# Fitting a helical minibinder to a ubiquitin-like domain

The starting design is a 91-residue minibinder whose four helices sit against the strands and neighboring loops of its target, a ubiquitin-like domain-containing protein from the fish order Cypriniformes. All structures here are computer models, and every effect on binding is estimated from them, not measured.

Target sequence: AKMVFQVLICFNKNNKPLLVAEDETTFQNTTILDLKKKLKIKIPGAPGRLNSNDVRVIFGKYPLEDNRTLSHYNIKHLSLLLIVLKMPGGGRTSYNTDANYN

Starting design: MDLENLSDEEFKNVILEAFKGQDPIVYKLQKDFIDLSADPKSIEKVEKFIDAAKELIEYMKEEGPSEEIIKEMEEVEKDLEELLKELKKEQ

Binder helix 1 lies against the target's Leu8, Asn15 and Leu80, while helix 2 covers target residues Cys10, Leu82 and Val84. Helix 3 and the loop after it meet the target's Lys61 and Tyr62. Helix 4 runs past the target's Pro63, Ile58 and Arg56 toward Met87. All edits are to the binder.

## Helix 4 and the loop leading into it

What does L83K, in helix 4, do to the starting design?

Result: L83K brings a large predicted loss and is dropped. Binder Leu83 has no consistent contact with the target, yet with lysine the binder cannot be placed reliably. Contacts do not explain this, though the leucine may support the binder's own fold.

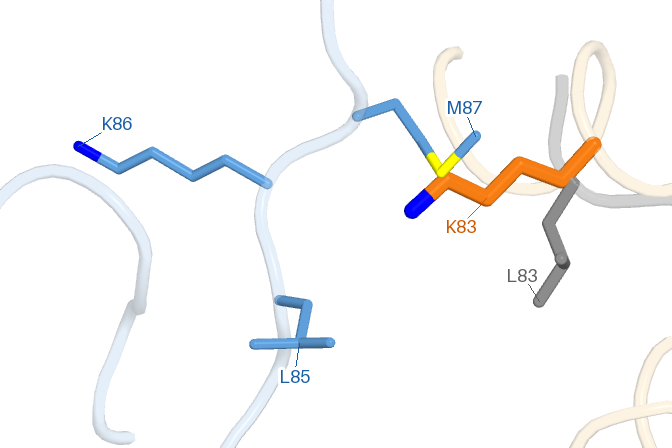
L83K laid onto the earlier design's pose, with the old side chain gray, the new one orange, and target Leu85, Lys86 and Met87 blue. The close-ups each come from a single predicted structure, whose polar contacts are dashed; only those that persist from model to model count as bonds in the text.

How does P65M fare in the loop before helix 4?

Result: P65M gives a large predicted gain and becomes the best design so far. Like the proline, binder Met65 rests on target Tyr62. Elsewhere, binder Phe33 now reaches target Ile83, and binder Ile69 meets target Pro63. A flexible, nonpolar methionine may suit the tyrosine ring while freeing the loop to let the helices settle.

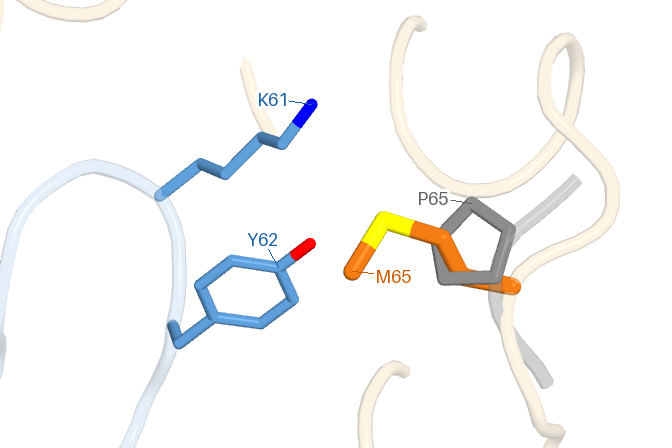
P65M beside target Lys61 and Tyr62.

With Met65 in place, does shortening a helix 4 acid through E86D matter?

Result: E86D makes no appreciable difference to the prediction and is not kept. Binder Glu86 has no settled partner on the target, and aspartate only grazes target Met87. Binder Ser37 also loses its contact with target Phe11, at no evident cost.

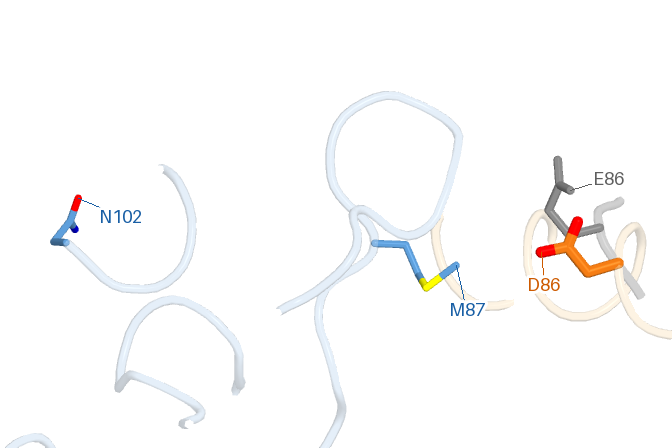
E86D with target Met87 and Asn102.

## Helix 2 and the neighboring helices

What happens when F33Y adds a hydroxyl to a ring in helix 2?

Result: Predicted binding holds about level with F33Y, so phenylalanine stays. Both rings lie against target Cys10, Leu82, Ile83 and Val84, and tyrosine adds a hydrogen bond to the backbone of that isoleucine. The bond may only repay the cost of taking the hydroxyl out of water.

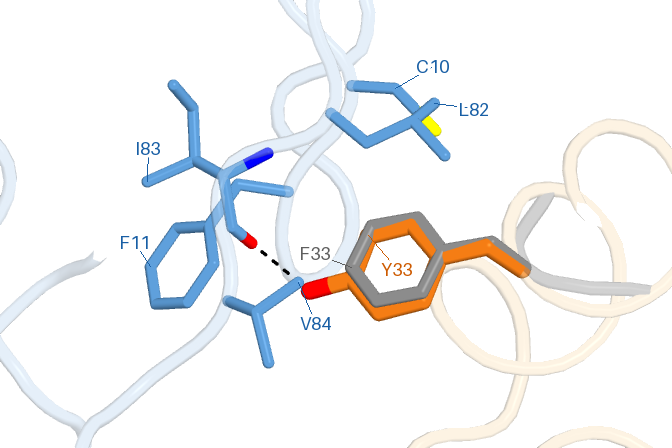
F33Y among target Cys10, Leu82, Ile83 and Val84.

Farther along helix 2, what is the effect of S37H?

Result: S37H is set aside after a large predicted loss. Binder Ser37 touches target Phe11 and shares a backbone-to-backbone hydrogen bond with target Lys13. With histidine, no dependable binding arrangement emerges. Where two backbones approach this closely, there is probably little room for a ring.

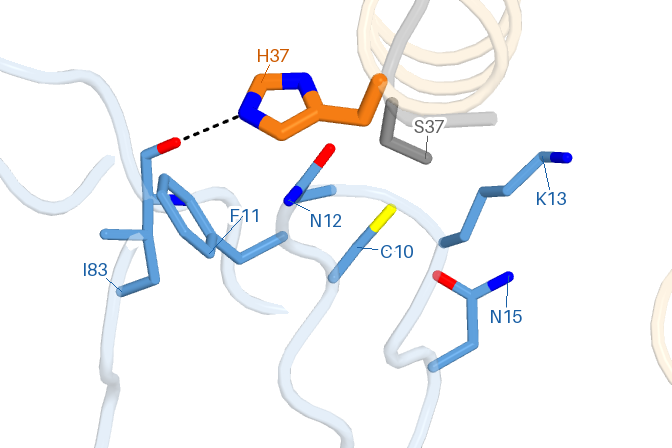
S37H near target Phe11, Asn12, Lys13 and Asn15.

How does the design respond to M60F in helix 3?

Result: A large predicted loss follows M60F, and methionine is retained. Binder Met60 only brushes target Lys61 and Pro63, whereas phenylalanine presses against target Lys61 and Tyr62. Meanwhile, binder Met73 loses target Ile58. The rigid ring may make its own contacts at the expense of the packing nearby.

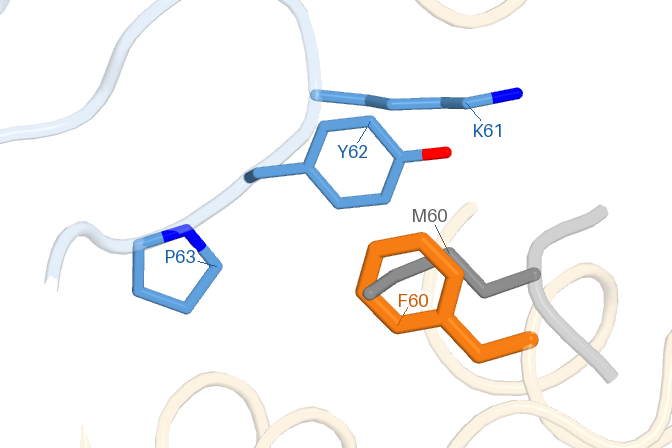
M60F with target Lys61, Tyr62 and Pro63.

What comes of E75Y, which trades an acid for a ring in helix 4?

Result: E75Y yields neither a predicted gain nor a loss and is not carried forward. Binder Glu75 hardly reaches target Arg56, while tyrosine lies against it, and binder Val76 picks up target Val84. Aromatic rings often pair well with arginine, but the added contact brings no clear benefit here.

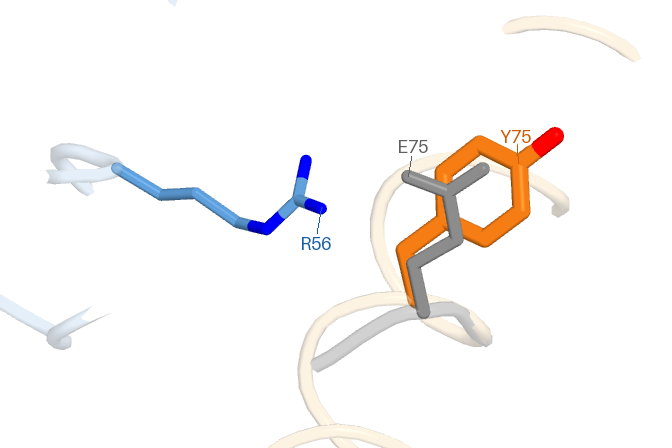
E75Y beside target Arg56.

Back in helix 2, what does F33M do?

Result: F33M causes a large predicted loss, so Phe33 remains in the binder. Its ring spans target Cys10, Leu82, Ile83 and Val84, whereas the methionine design finds no trustworthy placement. Since tyrosine is tolerated, this patch seems to favor a broad, flat ring over a flexible nonpolar chain.

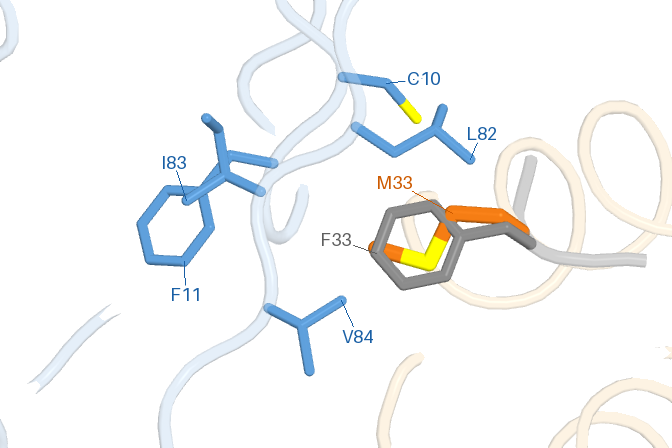
F33M with target Cys10, Leu82, Ile83 and Val84.

Does E82Y in helix 4 change the picture?

Result: The prediction is essentially unchanged by E82Y, and the edit is left behind. Binder Glu82 skims target Met87, while tyrosine rests on both Met87 and Pro88 of the target. This loop may be too peripheral for extra packing to count.

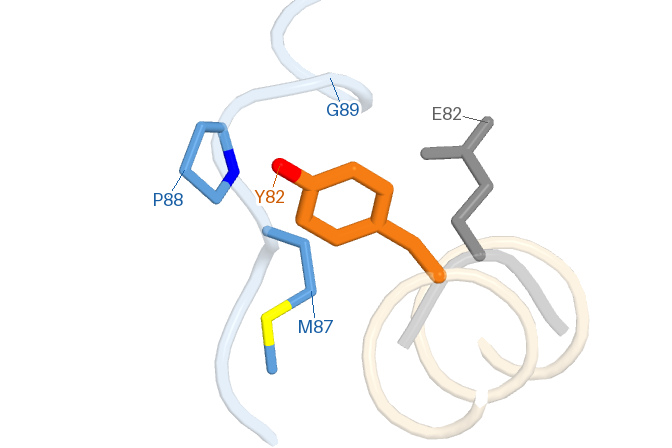
E82Y next to target Met87, Pro88 and Gly89.

## Helices 1 and 4 against the target's strands

How does F19I, a smaller nonpolar residue in helix 1, compare?

Result: F19I produces a predicted gain and joins Met65 in the best design so far. Old and new side chains both touch target Leu80 only lightly. Binder Phe11 gains target Pro17, while binder Val26 and Ser37 lose target Lys61 and Phe11, respectively. The local contacts do not explain the gain, but isoleucine may let helix 1 sit differently.

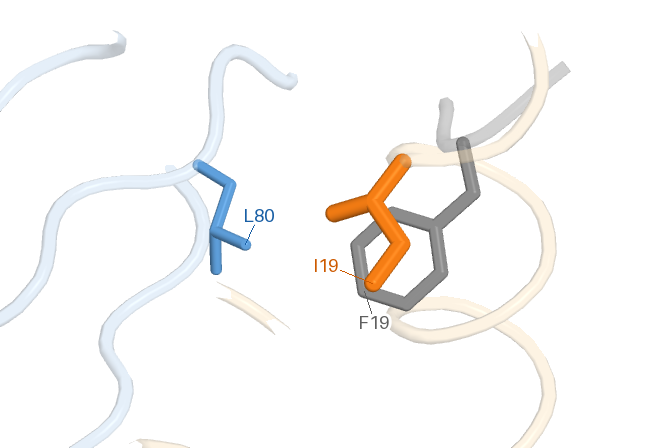
F19I beside target Leu80.

What difference does M73L make in helix 4?

Result: M73L is neutral in the prediction and is not adopted. Binder Met73 contacts target Ile58 and Pro63, and leucine keeps only the proline. Binder Ile69 gains target Tyr62, and binder Glu75 forms a salt bridge with target Arg56, which may compensate.

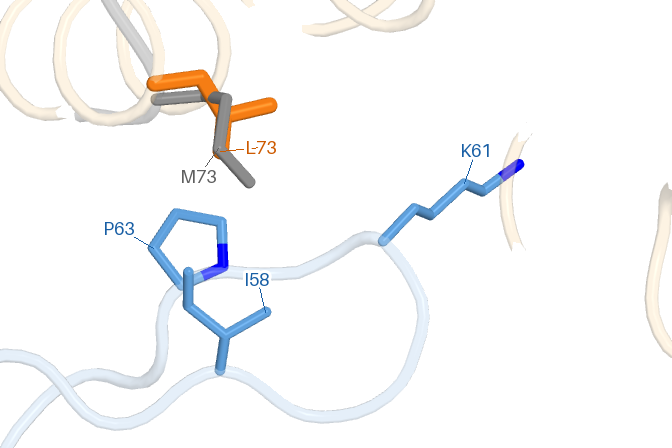
M73L with target Ile58, Lys61 and Pro63.

What follows when I15M puts an unbranched side chain in helix 1?

Result: With I15M comes a large predicted gain, making this the best design so far. Binder Ile15 lies against target Asn15 and Leu80, and methionine keeps both while extending to target Cys10. Binder Val26 and Val76 also pick up target Lys61 and Ile58, respectively. The longer, pliable chain plausibly fills space that isoleucine cannot reach.

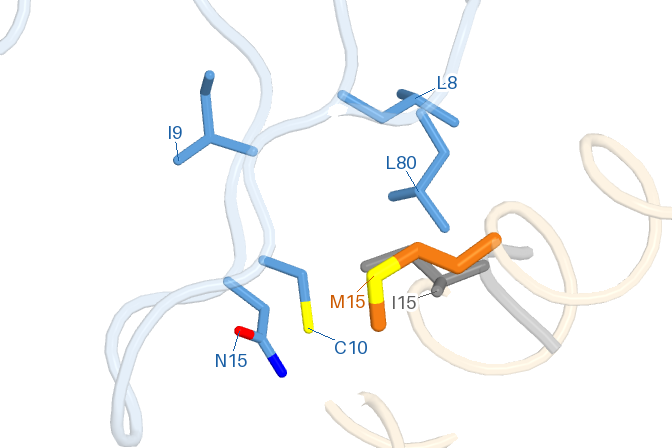
I15M among target Leu8, Cys10, Asn15 and Leu80.

At the same position, how does M15W fare?

Result: M15W leads to a large predicted loss, so methionine stays. Tryptophan retains target Asn15 and Leu80 but exchanges target Cys10 for Leu8. Binder Val14 loses that same leucine, and binder Val26 loses target Lys61. Taken with isoleucine, this suggests the site rewards slender reach toward the cysteine more than bulk.

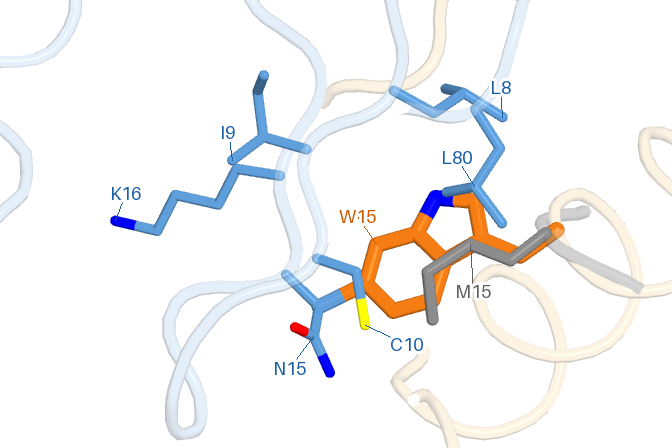
M15W among target Leu8, Cys10, Asn15 and Leu80.

## Around the rim of the interface

What does L29H, a more polar residue in helix 2, bring?

Result: L29H leaves predicted binding about where it was and is not kept. Binder Leu29 grazes target Ile58, Gly60 and Leu82, and histidine grazes just the glycine and leucine. Target Lys61 gains a salt bridge with binder Glu63 but loses binder Val26. Binder Asp79 gives up its bridge to target Arg56 and its contact with target Lys86. These shifts may roughly cancel.

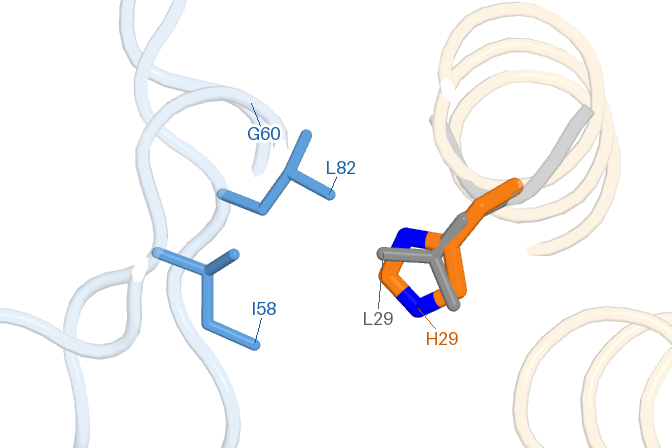
L29H near target Ile58, Gly60 and Leu82.

What happens when E72L removes a charge from helix 4?

Result: No clear predicted change comes from E72L, and glutamate stays. Binder Glu72 forms a salt bridge with target Arg56 and rests on target Pro63, while leucine keeps only the packing. Binder Glu75 now pairs with the arginine, suggesting that neighboring acids can stand in for each other.

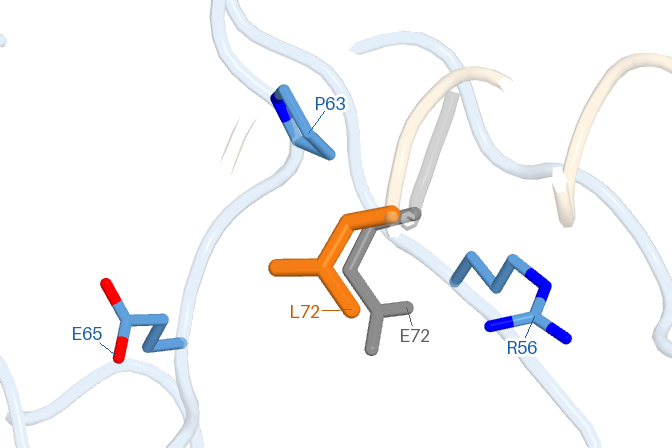
E72L with target Arg56, Pro63 and Glu65.

How does the compact valine of E82V do in helix 4?

Result: E82V is level with the best design so far in the prediction and is passed over. Glutamate and valine both lie against target Met87. With tyrosine also neutral, binder position 82 appears tolerant of both size and charge.

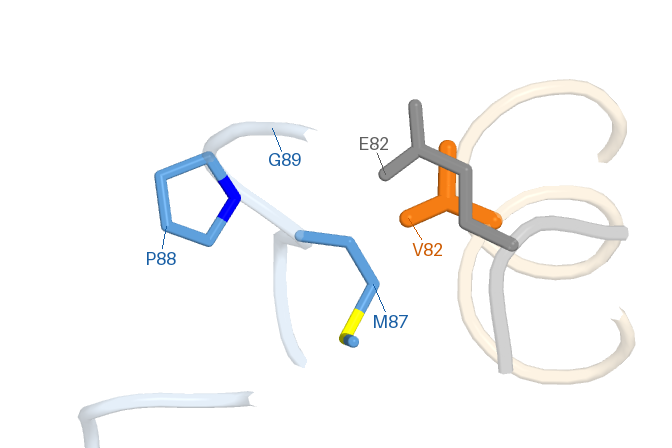
E82V next to target Met87, Pro88 and Gly89.

What happens when I19E adds a charge to helix 1?

Result: I19E gives a predicted loss, so isoleucine is retained. Binder Ile19 now sits against target Leu80, as does glutamate, which adds a hydrogen bond to that leucine's backbone. The same leucine gains binder Gln30 and loses binder Ile34. Placing a charge against a nonpolar side chain probably costs more than the bond returns.

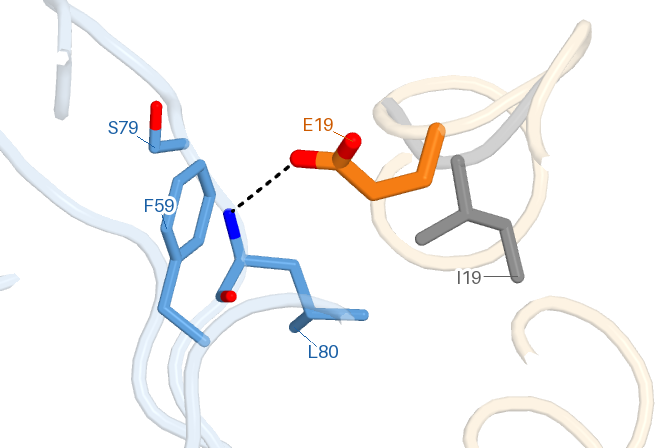
I19E with target Phe59, Ser79 and Leu80.

What does trimming the binder's own Leu80 with L80V do in helix 4?

Result: The prediction is much the same with L80V, which is not taken up. Both side chains only brush target Val84. Binder Val76 gains contacts with target Arg56 and Val84, without apparent benefit.

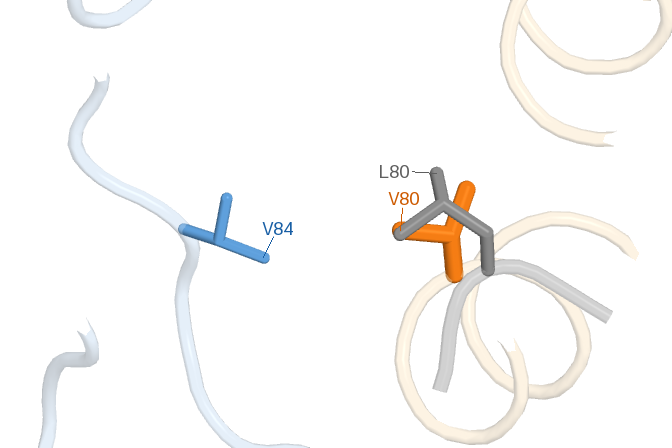
L80V beside target Val84.

## The interface as a whole

The best design overall is P65M+F19I+I15M, a large predicted gain over the start, with a confidently modelled interface.

Final design: MDLENLSDEEFKNVMLEAIKGQDPIVYKLQKDFIDLSADPKSIEKVEKFIDAAKELIEYMKEEGMSEEIIKEMEEVEKDLEELLKELKKEQ

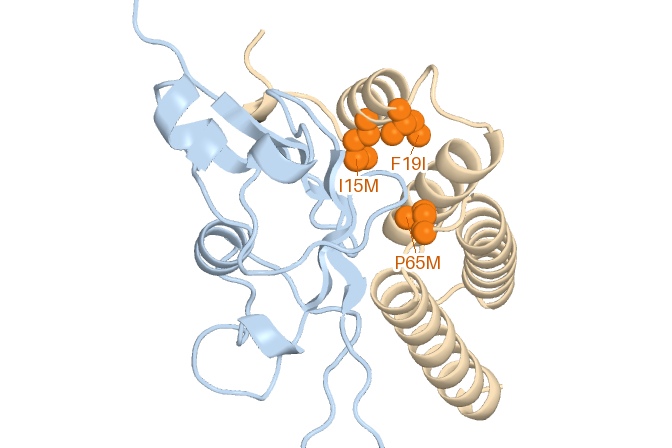
The whole final complex, with the target pale blue, the binder pale orange and the side chains of P65M+F19I+I15M as orange spheres.

The predictions favor nonpolar side chains of particular shapes over the target's strands. Binder position 33 does best with an aromatic ring across target Cys10, Leu82, Ile83 and Val84. Binder position 15 prefers methionine, which reaches from target Leu80 to Cys10, and position 19 prefers isoleucine to either phenylalanine or glutamate. Against the target's loops, the models favor methionine at binder position 65, beside target Lys61 and Tyr62, and a small serine at position 37, where the backbones meet.

An acid on helix 4 commonly pairs with target Arg56, though neither the Glu72 nor the Asp79 bridge from the binder appears indispensable. Binder positions 29, 72, 73, 75, 80, 82 and 86 tolerate the edits tried without a predicted gain.

The predictions argue against bulky rings at binder positions 15, 37 and 60, removing the ring at 33, an acid at 19 and lysine in place of Leu83. An added contact or hydrogen bond is not enough on its own: in these models, the target favors side chains that fit their own site and let the rest of the binder sit well.